A nanobody against a DUF2958 domain, mutation by mutation

A glutamate on a helix, with nonpolar residues to one side and the edge of a strand to the other, marks this site on a DUF2958 domain-containing protein from Verrucomicrobiaceae. The structures and binding outcomes described here are all computed, not measured.

Target sequence: MPLIPEHLRRELVLNYRITDVAPHAEVATPDHRPEVRLFTPNANAVWLLTELNPDTNVAFGLGDLGVGSPELGYIDLDELEALAAVEGFEIEVDLEFDTMRRLSEWAERARVAGRIEDW

Starting nanobody: QVQLVESGGGLVQPGGSLRLSCAASGFTLSDYWMSWVRQAPGEGFEWVSSINQGGITFDGDSAKGRFTTSRDDAKNTLYLQMSNLQPEDTGVYYCATVGIWRSRDEKGSWGQGTQVTVSS

Folding the sequences together gives this model.
Amino acid sequence: MPLIPEHLRRELVLNYRITDVAPHAEVATPDHRPEVRLFTPNANAVWLLTELNPDTNVAFGLGDLGVGSPELGYIDLDELEALAAVEGFEIEVDLEFDTMRRLSEWAERARVAGRIEDW
Amino acid sequence: QVQLVESGGGLVQPGGSLRLSCAASGFTLSDYWMSWVRQAPGEGFEWVSSINQGGITFDGDSAKGRFTTSRDDAKNTLYLQMSNLQPEDTGVYYCATVGIWRSRDEKGSWGQGTQVTVSS
């Protein structure tokens, strides 16, 4: 079973494609709203994802692995999906997650707090 | 290239102890979230334990009270200390990485595994 529901995956891929073609319009990378929140109920990790490259299965977003240092970066979904298939290791999608905030706003708030907080 | 090599498995009697090692090369182990998983014969993978970059551990139900995950940063090595082993702990034990990568060219890894057999 895929970790990310198809409709959410499609939103991430659309954002990736927008970013991929943006250089002709602007120098800066687009600042997308996160579309997907993943979390581990028993390991204090949270990922807010904005983009997914469908060819490599590599996402981009803000990750907080529970150590006081949330980071923007690349998330290998092959890696996460392999662990999510392991009995007892739970990674869940937050089906209620919806935000008007851009990833940069989430990242700055998390940097100040030392963790990804609800906003 | 990122590589993980598990060792320390073997045959042990019920109630016995083993210490597994996972030597990392090609990356600094303490920069990543590390996990132990196991696979019994004919079964799927089961999560045993994880340790985050800060050294805080999270244990699966099978590990609570019996297994301890630790890390030696100087040796770039992850450990699993197992005690009071029972036949149902028999299987191949793997270590694995999860991370937030700075380059899309970086990938996580699983080791080849080390066999643990608990039998009289």

That glutamate is the target's E79, and the binder's CDR3 loop lies against it. Numbering is sequential along each chain rather than by an antibody scheme. Mutations are always in the binder, and each trial modifies the running best, initially the starting design.

Trial 1 makes S35T/I100T/R102M/K107M. In CDR3, I100 rests on target G63, L65, E71 and G73, K107 forms salt bridges with target D76 and D78, and R102 grazes target Y74. CDR1's S35 brushes target F89. How is predicted binding affected?

Result: Very negatively. No reliable bound arrangement emerges. Shrinking I100 and removing K107's charge are plausible causes, though neither is isolated.

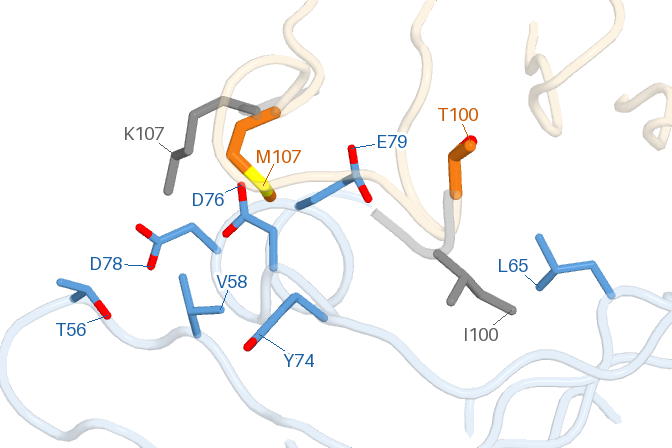
I100T and K107M overlaid on the earlier pose near target L65, D76 and D78, with old side chains gray, new ones orange and target residues blue. These views use one predicted model apiece and draw its polar contacts as dashes; some don't hold up in repeat predictions, and the text doesn't count them.

Trial 2 makes Q53L/V98L/R104P/G108S. CDR2's Q53 lies against target L65 and V67. In CDR3, V98 touches target L83, R104 meets target Y74, and G108's backbone hydrogen-bonds to target E79. Is modelled binding worse or better?

Result: Far better, and all four mutations carry forward. L98 reaches target W47, L80 and F89 as well as L83, while L53, P104 and S108 keep their predecessors' partners. Fuller occupation of a hydrophobic pocket may outweigh contacts lost by binder W33 and N52, but the gain belongs to the set.

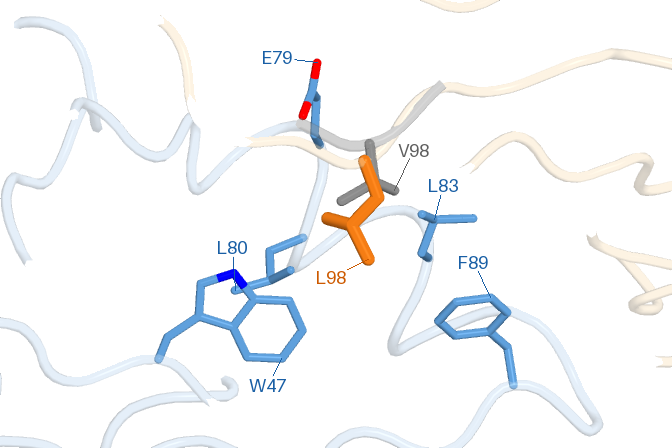
V98L among target W47, L80, L83 and F89.

Trial 3 makes G54R/R102Y. CDR2's G54 only skims target V67, as binder R102 does target Y74. Is this variant expected to bind better, worse or the same as the running best?

Result: Far worse. The binder cannot be placed with confidence. Arginine may be unwelcome beside a nonpolar valine, but such faint original contacts explain little.

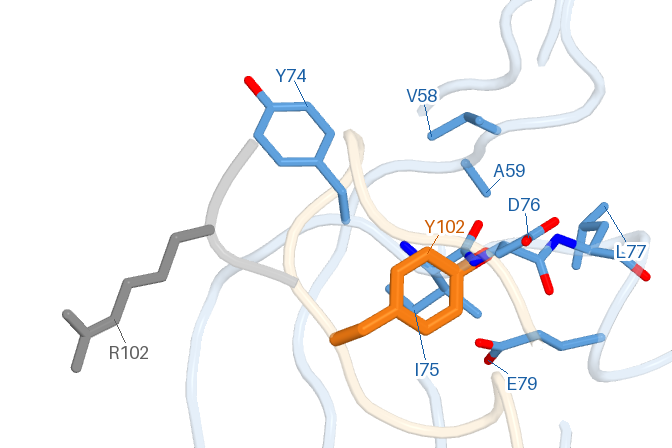
R102Y overlaid on the earlier pose near target Y74, I75 and D76.

Trial 4 makes K107D/S108M. Binder K107 touches target T56, V58 and D76 and pairs with D78, while binder S108 hydrogen-bonds to target E79. True or false: these mutations weaken predicted binding.

Result: True, and greatly. D107 has no lasting contact, and M108 only grazes target E79. Aspartate is probably repelled by this acidic patch, and methionine cannot replace serine's hydroxyl.

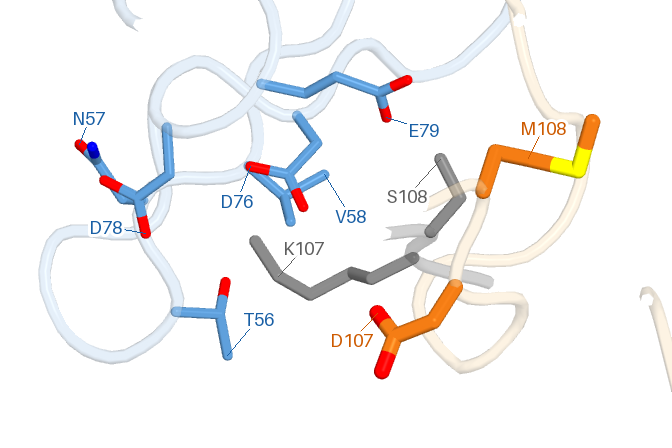
K107D and S108M beside target D76, D78 and E79.

Trial 5 makes L53I/L98N. Binder L53 leans on target L65 and V67, and binder L98 fills the pocket of target W47, L80, L83 and F89. Does the pair compromise computed binding?

Result: Yes, severely, leaving no trustworthy pose. A polar amide in an oily pocket seems a likelier cause than the exchange of leucine for its isomer.

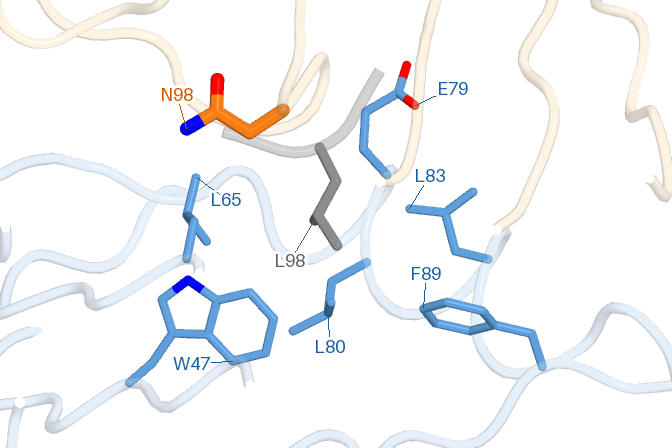
L98N with target W47, L80, L83 and F89.

Trial 6 makes R102M/P104W. Both CDR3 residues border target Y74, R102 loosely and P104 closely. How does predicted binding respond?

Result: Very negatively. No convincing complex forms. Trading a compact, rigid proline for tryptophan may disturb the loop's shape, although M102 could contribute.

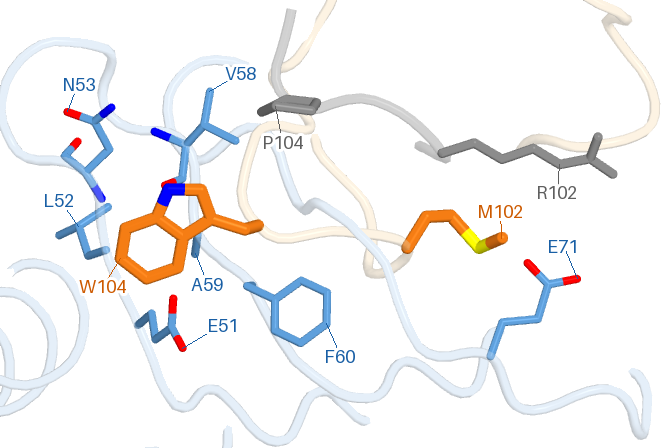
R102M and P104W overlaid on the earlier pose near target V58, F60 and E71.

Trial 7 makes I56G/W101R. CDR2's I56 has no regular target partner. CDR3's W101 lies against target Y74 and E79, hydrogen-bonding to E79 and, backbone to backbone, to Y74. Is expected binding worse or better?

Result: Better, and both mutations join the running best. R101 keeps the backbone bond and forms a salt bridge with target E79, while G56 stays out of contact. Charge pairing is the likely benefit, though an indirect effect of the glycine remains possible.

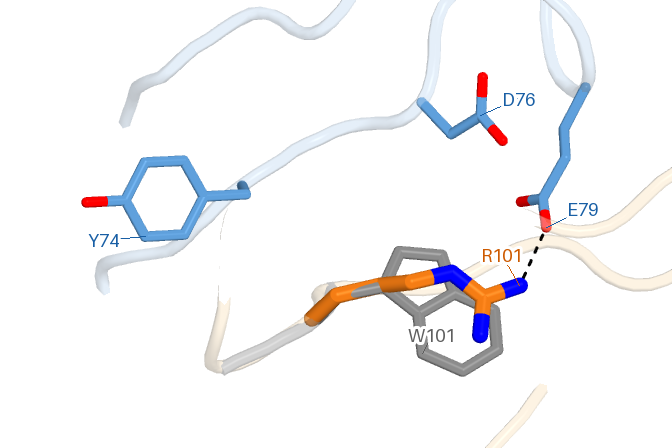
W101R beside target Y74, D76 and E79.

Trial 8 makes G54S/I100M. Binder G54 brushes target V67, and binder I100 covers target G63, L65, E71 and G73. Is modelled binding better, worse or the same?

Result: Worse. S54 gains a hydrogen bond to target S69, and M100 reaches target L72 and I75 but leaves L65. Binder V37 also loses target V86. The longer methionine may seat the binder differently, so new contacts need not mean a better fit.

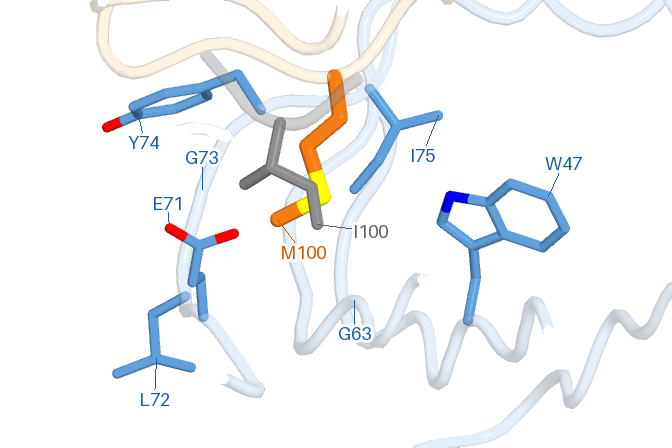
I100M against target G63, E71, L72, G73 and I75.

Trial 9 makes F58M/K107R. CDR2's F58 lightly touches target N42 and A43, while binder K107 forms salt bridges with target D76 and D78. True or false: the variant is predicted to bind more weakly.

Result: True. M58 settles against target A43, N44, L65 and F89, but R107 holds no stable contact. The lost salt bridges suggest that lysine's shape matters along with its charge.

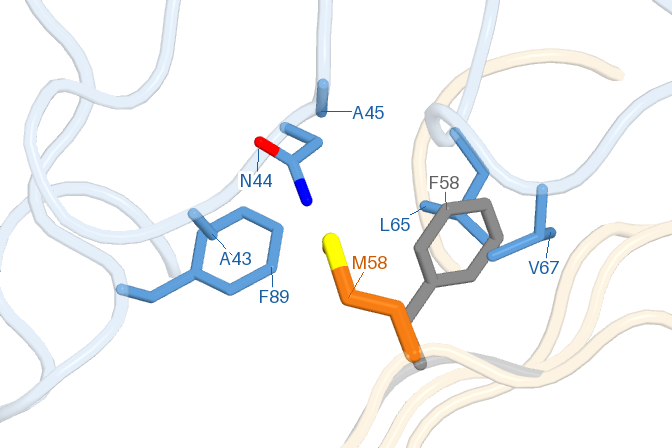
F58M near target A43, N44, L65 and F89, with the old binder overlaid on the new pose.

Trial 10 makes L53E/G54A in CDR2. L53 rests on target L65 and V67, and G54 just reaches that same valine. Do these mutations compromise expected binding?

Result: Yes, heavily. E53 keeps both partners and A54 sits against target V67, so the contacts alone do not explain it. Pressing a charge onto a nonpolar patch of an acidic target is probably costly.

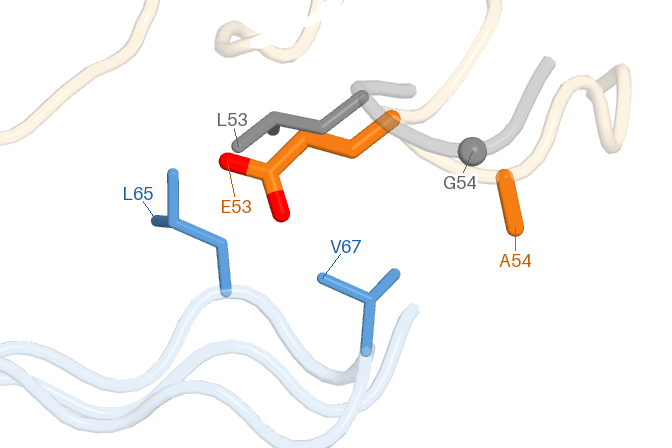
L53E and G54A beside target L65 and V67.

Trial 11 makes W33N/S103N. CDR1's W33 contacts target A43, and CDR3's S103 skims target Y74. How is computed binding affected?

Result: Very negatively. The binder shifts, with N33 meeting target L65 and N103 still skimming target Y74. Binder framework residues F45 and W47 lose their backbone bonds to target E87. The bulk of W33 may help hold the nanobody in register.

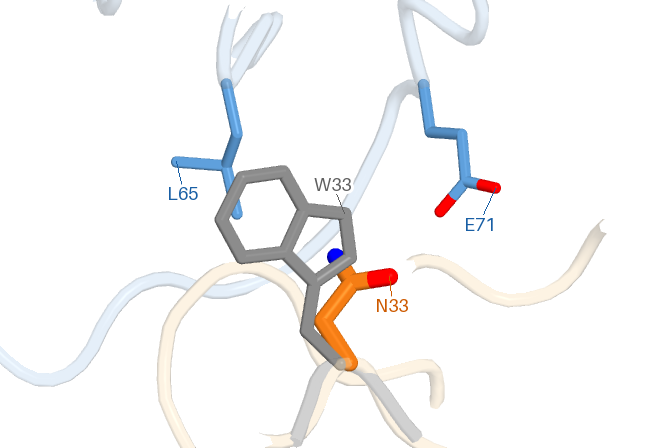
W33N near target L65 and E71, with the old binder overlaid on the new pose.

Trial 12 makes G54I/E106G. Binder G54 has only glancing contact with target V67, and CDR3's E106 has no consistent partner. Is predicted binding worse or better?

Result: Better, and this becomes the running best. I54 nestles against target V67, and G106 grazes target D76. Added hydrophobic contact could help, as could removing a negative charge near the target's acids.

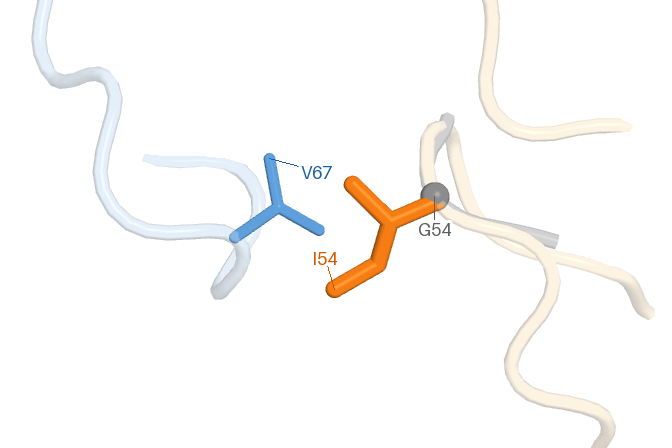
G54I beside target V67.

Trial 13 makes F58L/T97N/R101Q/R102Y. Binder F58 touches target A43. In CDR3, T97 hydrogen-bonds to target E79, R101 pairs with the same glutamate, and R102 brushes target Y74. Is the variant's modelled binding better, worse or the same?

Result: Far worse, with no dependable placement. Disrupting the bonds around target E79 is a reasonable explanation, since glutamine lacks arginine's charge, but any of the four mutations could contribute.

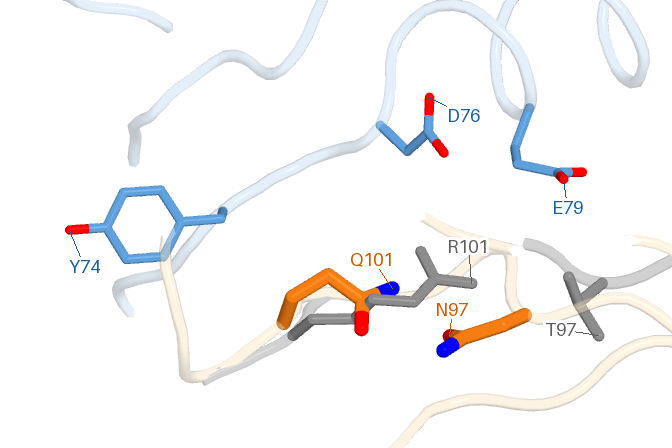
R101Q and T97N with target Y74, D76 and E79.

Trial 14 makes L98V/R102I. Binder L98 contacts target W47, E79, L80, L83 and F89, whereas binder R102 hardly meets target Y74. True or false: expected binding weakens.

Result: True. V98 retains only target L80, and I102 remains peripheral. Valine appears too short for the pocket, in agreement with trial 2.

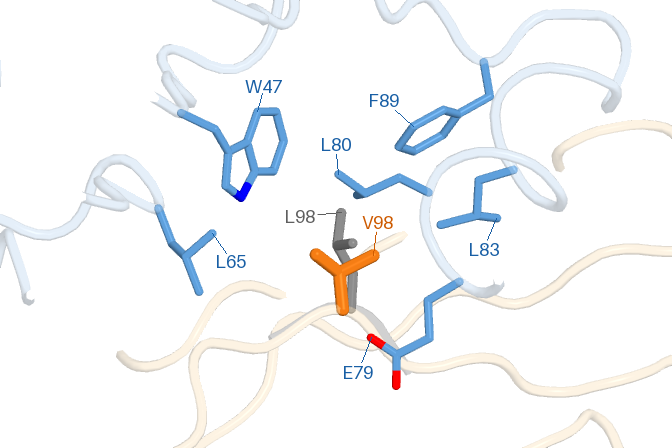
L98V among target W47, L80, L83 and F89.

Trial 15 makes L98I/I100S/R101Y/K107Y, all in CDR3. L98 occupies the pocket, I100 lies over target G63 and G73, and R101 and K107 pair with the target's acids. Does this set compromise predicted binding?

Result: Yes, drastically. No credible pose remains. Removing both positive charges while shrinking a hydrophobic contact probably takes away too much support, and L98I cannot be judged separately.

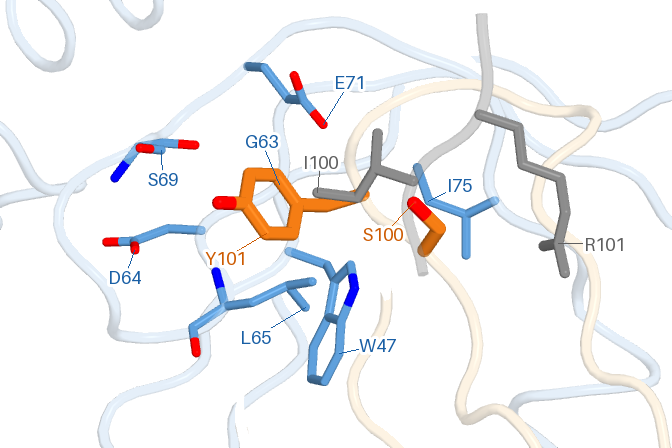
R101Y and I100S overlaid on the earlier pose near target G63, L65 and E71.

Trial 16 makes R101W/P104R, restoring two starting residues. Binder R101 bonds to target Y74 and E79, and binder P104 rests on that tyrosine. How is modelled binding affected?

Result: Very negatively, and the binder's position becomes uncertain. Losing the salt bridge and proline's rigidity may matter. Both restored residues make contacts in the starting design, however, so the size of the drop is unexplained.

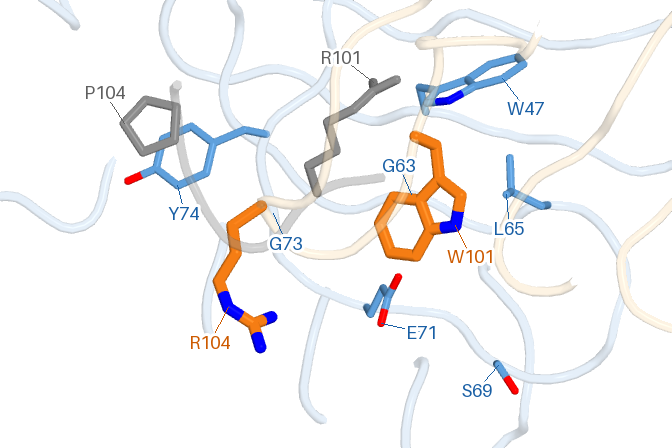
R101W and P104R overlaid on the earlier pose near target E71, G73 and Y74.

Trial 17 makes I54A/L98F. Binder I54 leans on target V67, and binder L98 sits in the hydrophobic pocket. Is computed binding worse or better?

Result: Far worse. A54 still meets target V67, and F98 touches target W47, L65, L80, L83 and F89 but no longer E79. The ring may fit awkwardly, or alanine may bury too little surface. The contacts do not settle it.

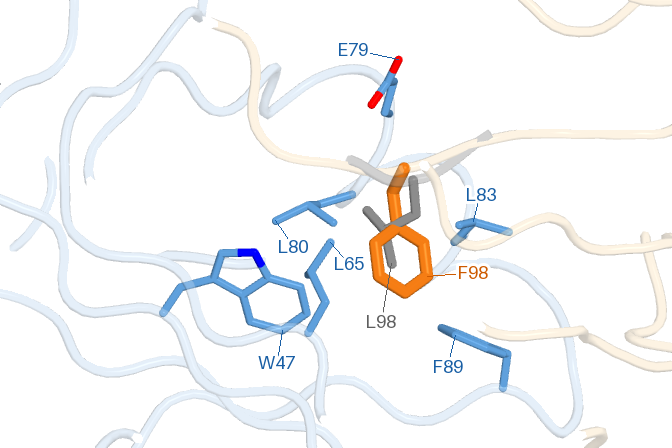
L98F among target W47, L65, L80, L83 and F89.

Trial 18 makes I54V/F58S/G99L/I100P. Binder I54 and F58 touch target V67 and A43, respectively. In CDR3, G99's backbone bonds to target E79, and I100 spans target G63, L65, E71 and G73. Is expected binding better, worse or the same?

Result: Far worse. The binder moves and loses framework contacts with target V86 and E87. V54 disengages, S58 bonds to target E87, L99 meets target L65, and P100 keeps only target G73. Replacing glycine and introducing proline plausibly distorts CDR3.

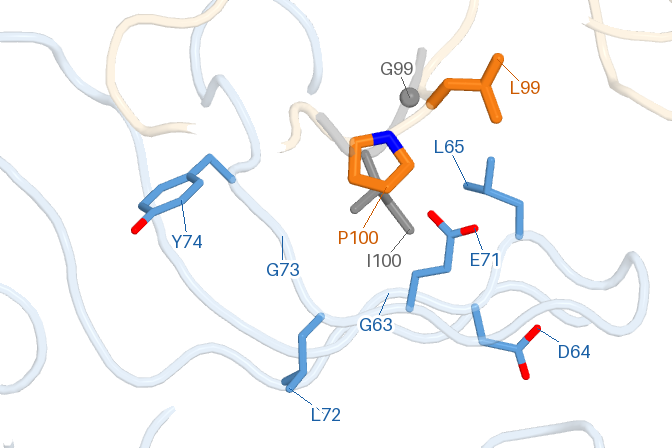
I100P and G99L near target G63, L65 and G73.

Trial 19 makes T97V/K107Y. Binder T97 hydrogen-bonds to target E79, and binder K107 engages target T56, V58, D76 and D78. True or false: predicted binding becomes weaker.

Result: True, much weaker. V97 only brushes target E79 and L83, and Y107 only skims target D76 and E79. Binder G99 also loses its bond to target E79. The missing hydroxyl at 97 and charge at 107 are the likely reasons.

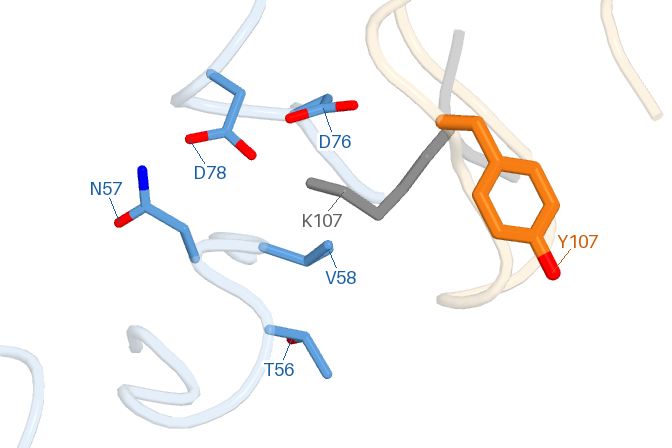
K107Y near target T56, V58, D76 and D78.

The best design overall comes from trial 12. It carries Q53L/G54I/I56G/V98L/W101R/R104P/E106G/G108S, has a confidently modelled interface, and is predicted to bind far better than the start.

Final sequence: QVQLVESGGGLVQPGGSLRLSCAASGFTLSDYWMSWVRQAPGEGFEWVSSINLIGGTFDGDSAKGRFTTSRDDAKNTLYLQMSNLQPEDTGVYYCATLGIRRSPDGKSSWGQGTQVTVSS

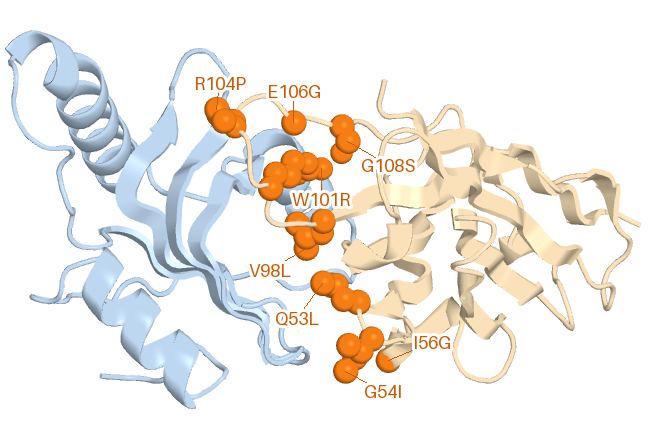
The final complex, with the target pale blue, the binder pale orange and side chains that differ from the start shown as orange spheres.

What does this target want from a binder? Every trial combines mutations, so preferences at single positions are inferences. Facing the target's acidic D76, D78 and E79, the predictions favor arginine at binder position 101, lysine at 107 and small hydroxyl side chains at 97 and 108. For the nonpolar surfaces, they favor leucine at 98 in the pocket, isoleucine at 100 over the target's strand glycines, and leucine and isoleucine at 53 and 54 by target V67.

The favored design also holds on to binder W33, F58, G99 and P104, along with framework V37, F45, W47 and W110, which grip the target from V86 to F89. The predictions argue against acidic residues at binder positions 53 and 107, any of the tried replacements for K107, even arginine, and a shorter, polar or aromatic side chain at 98.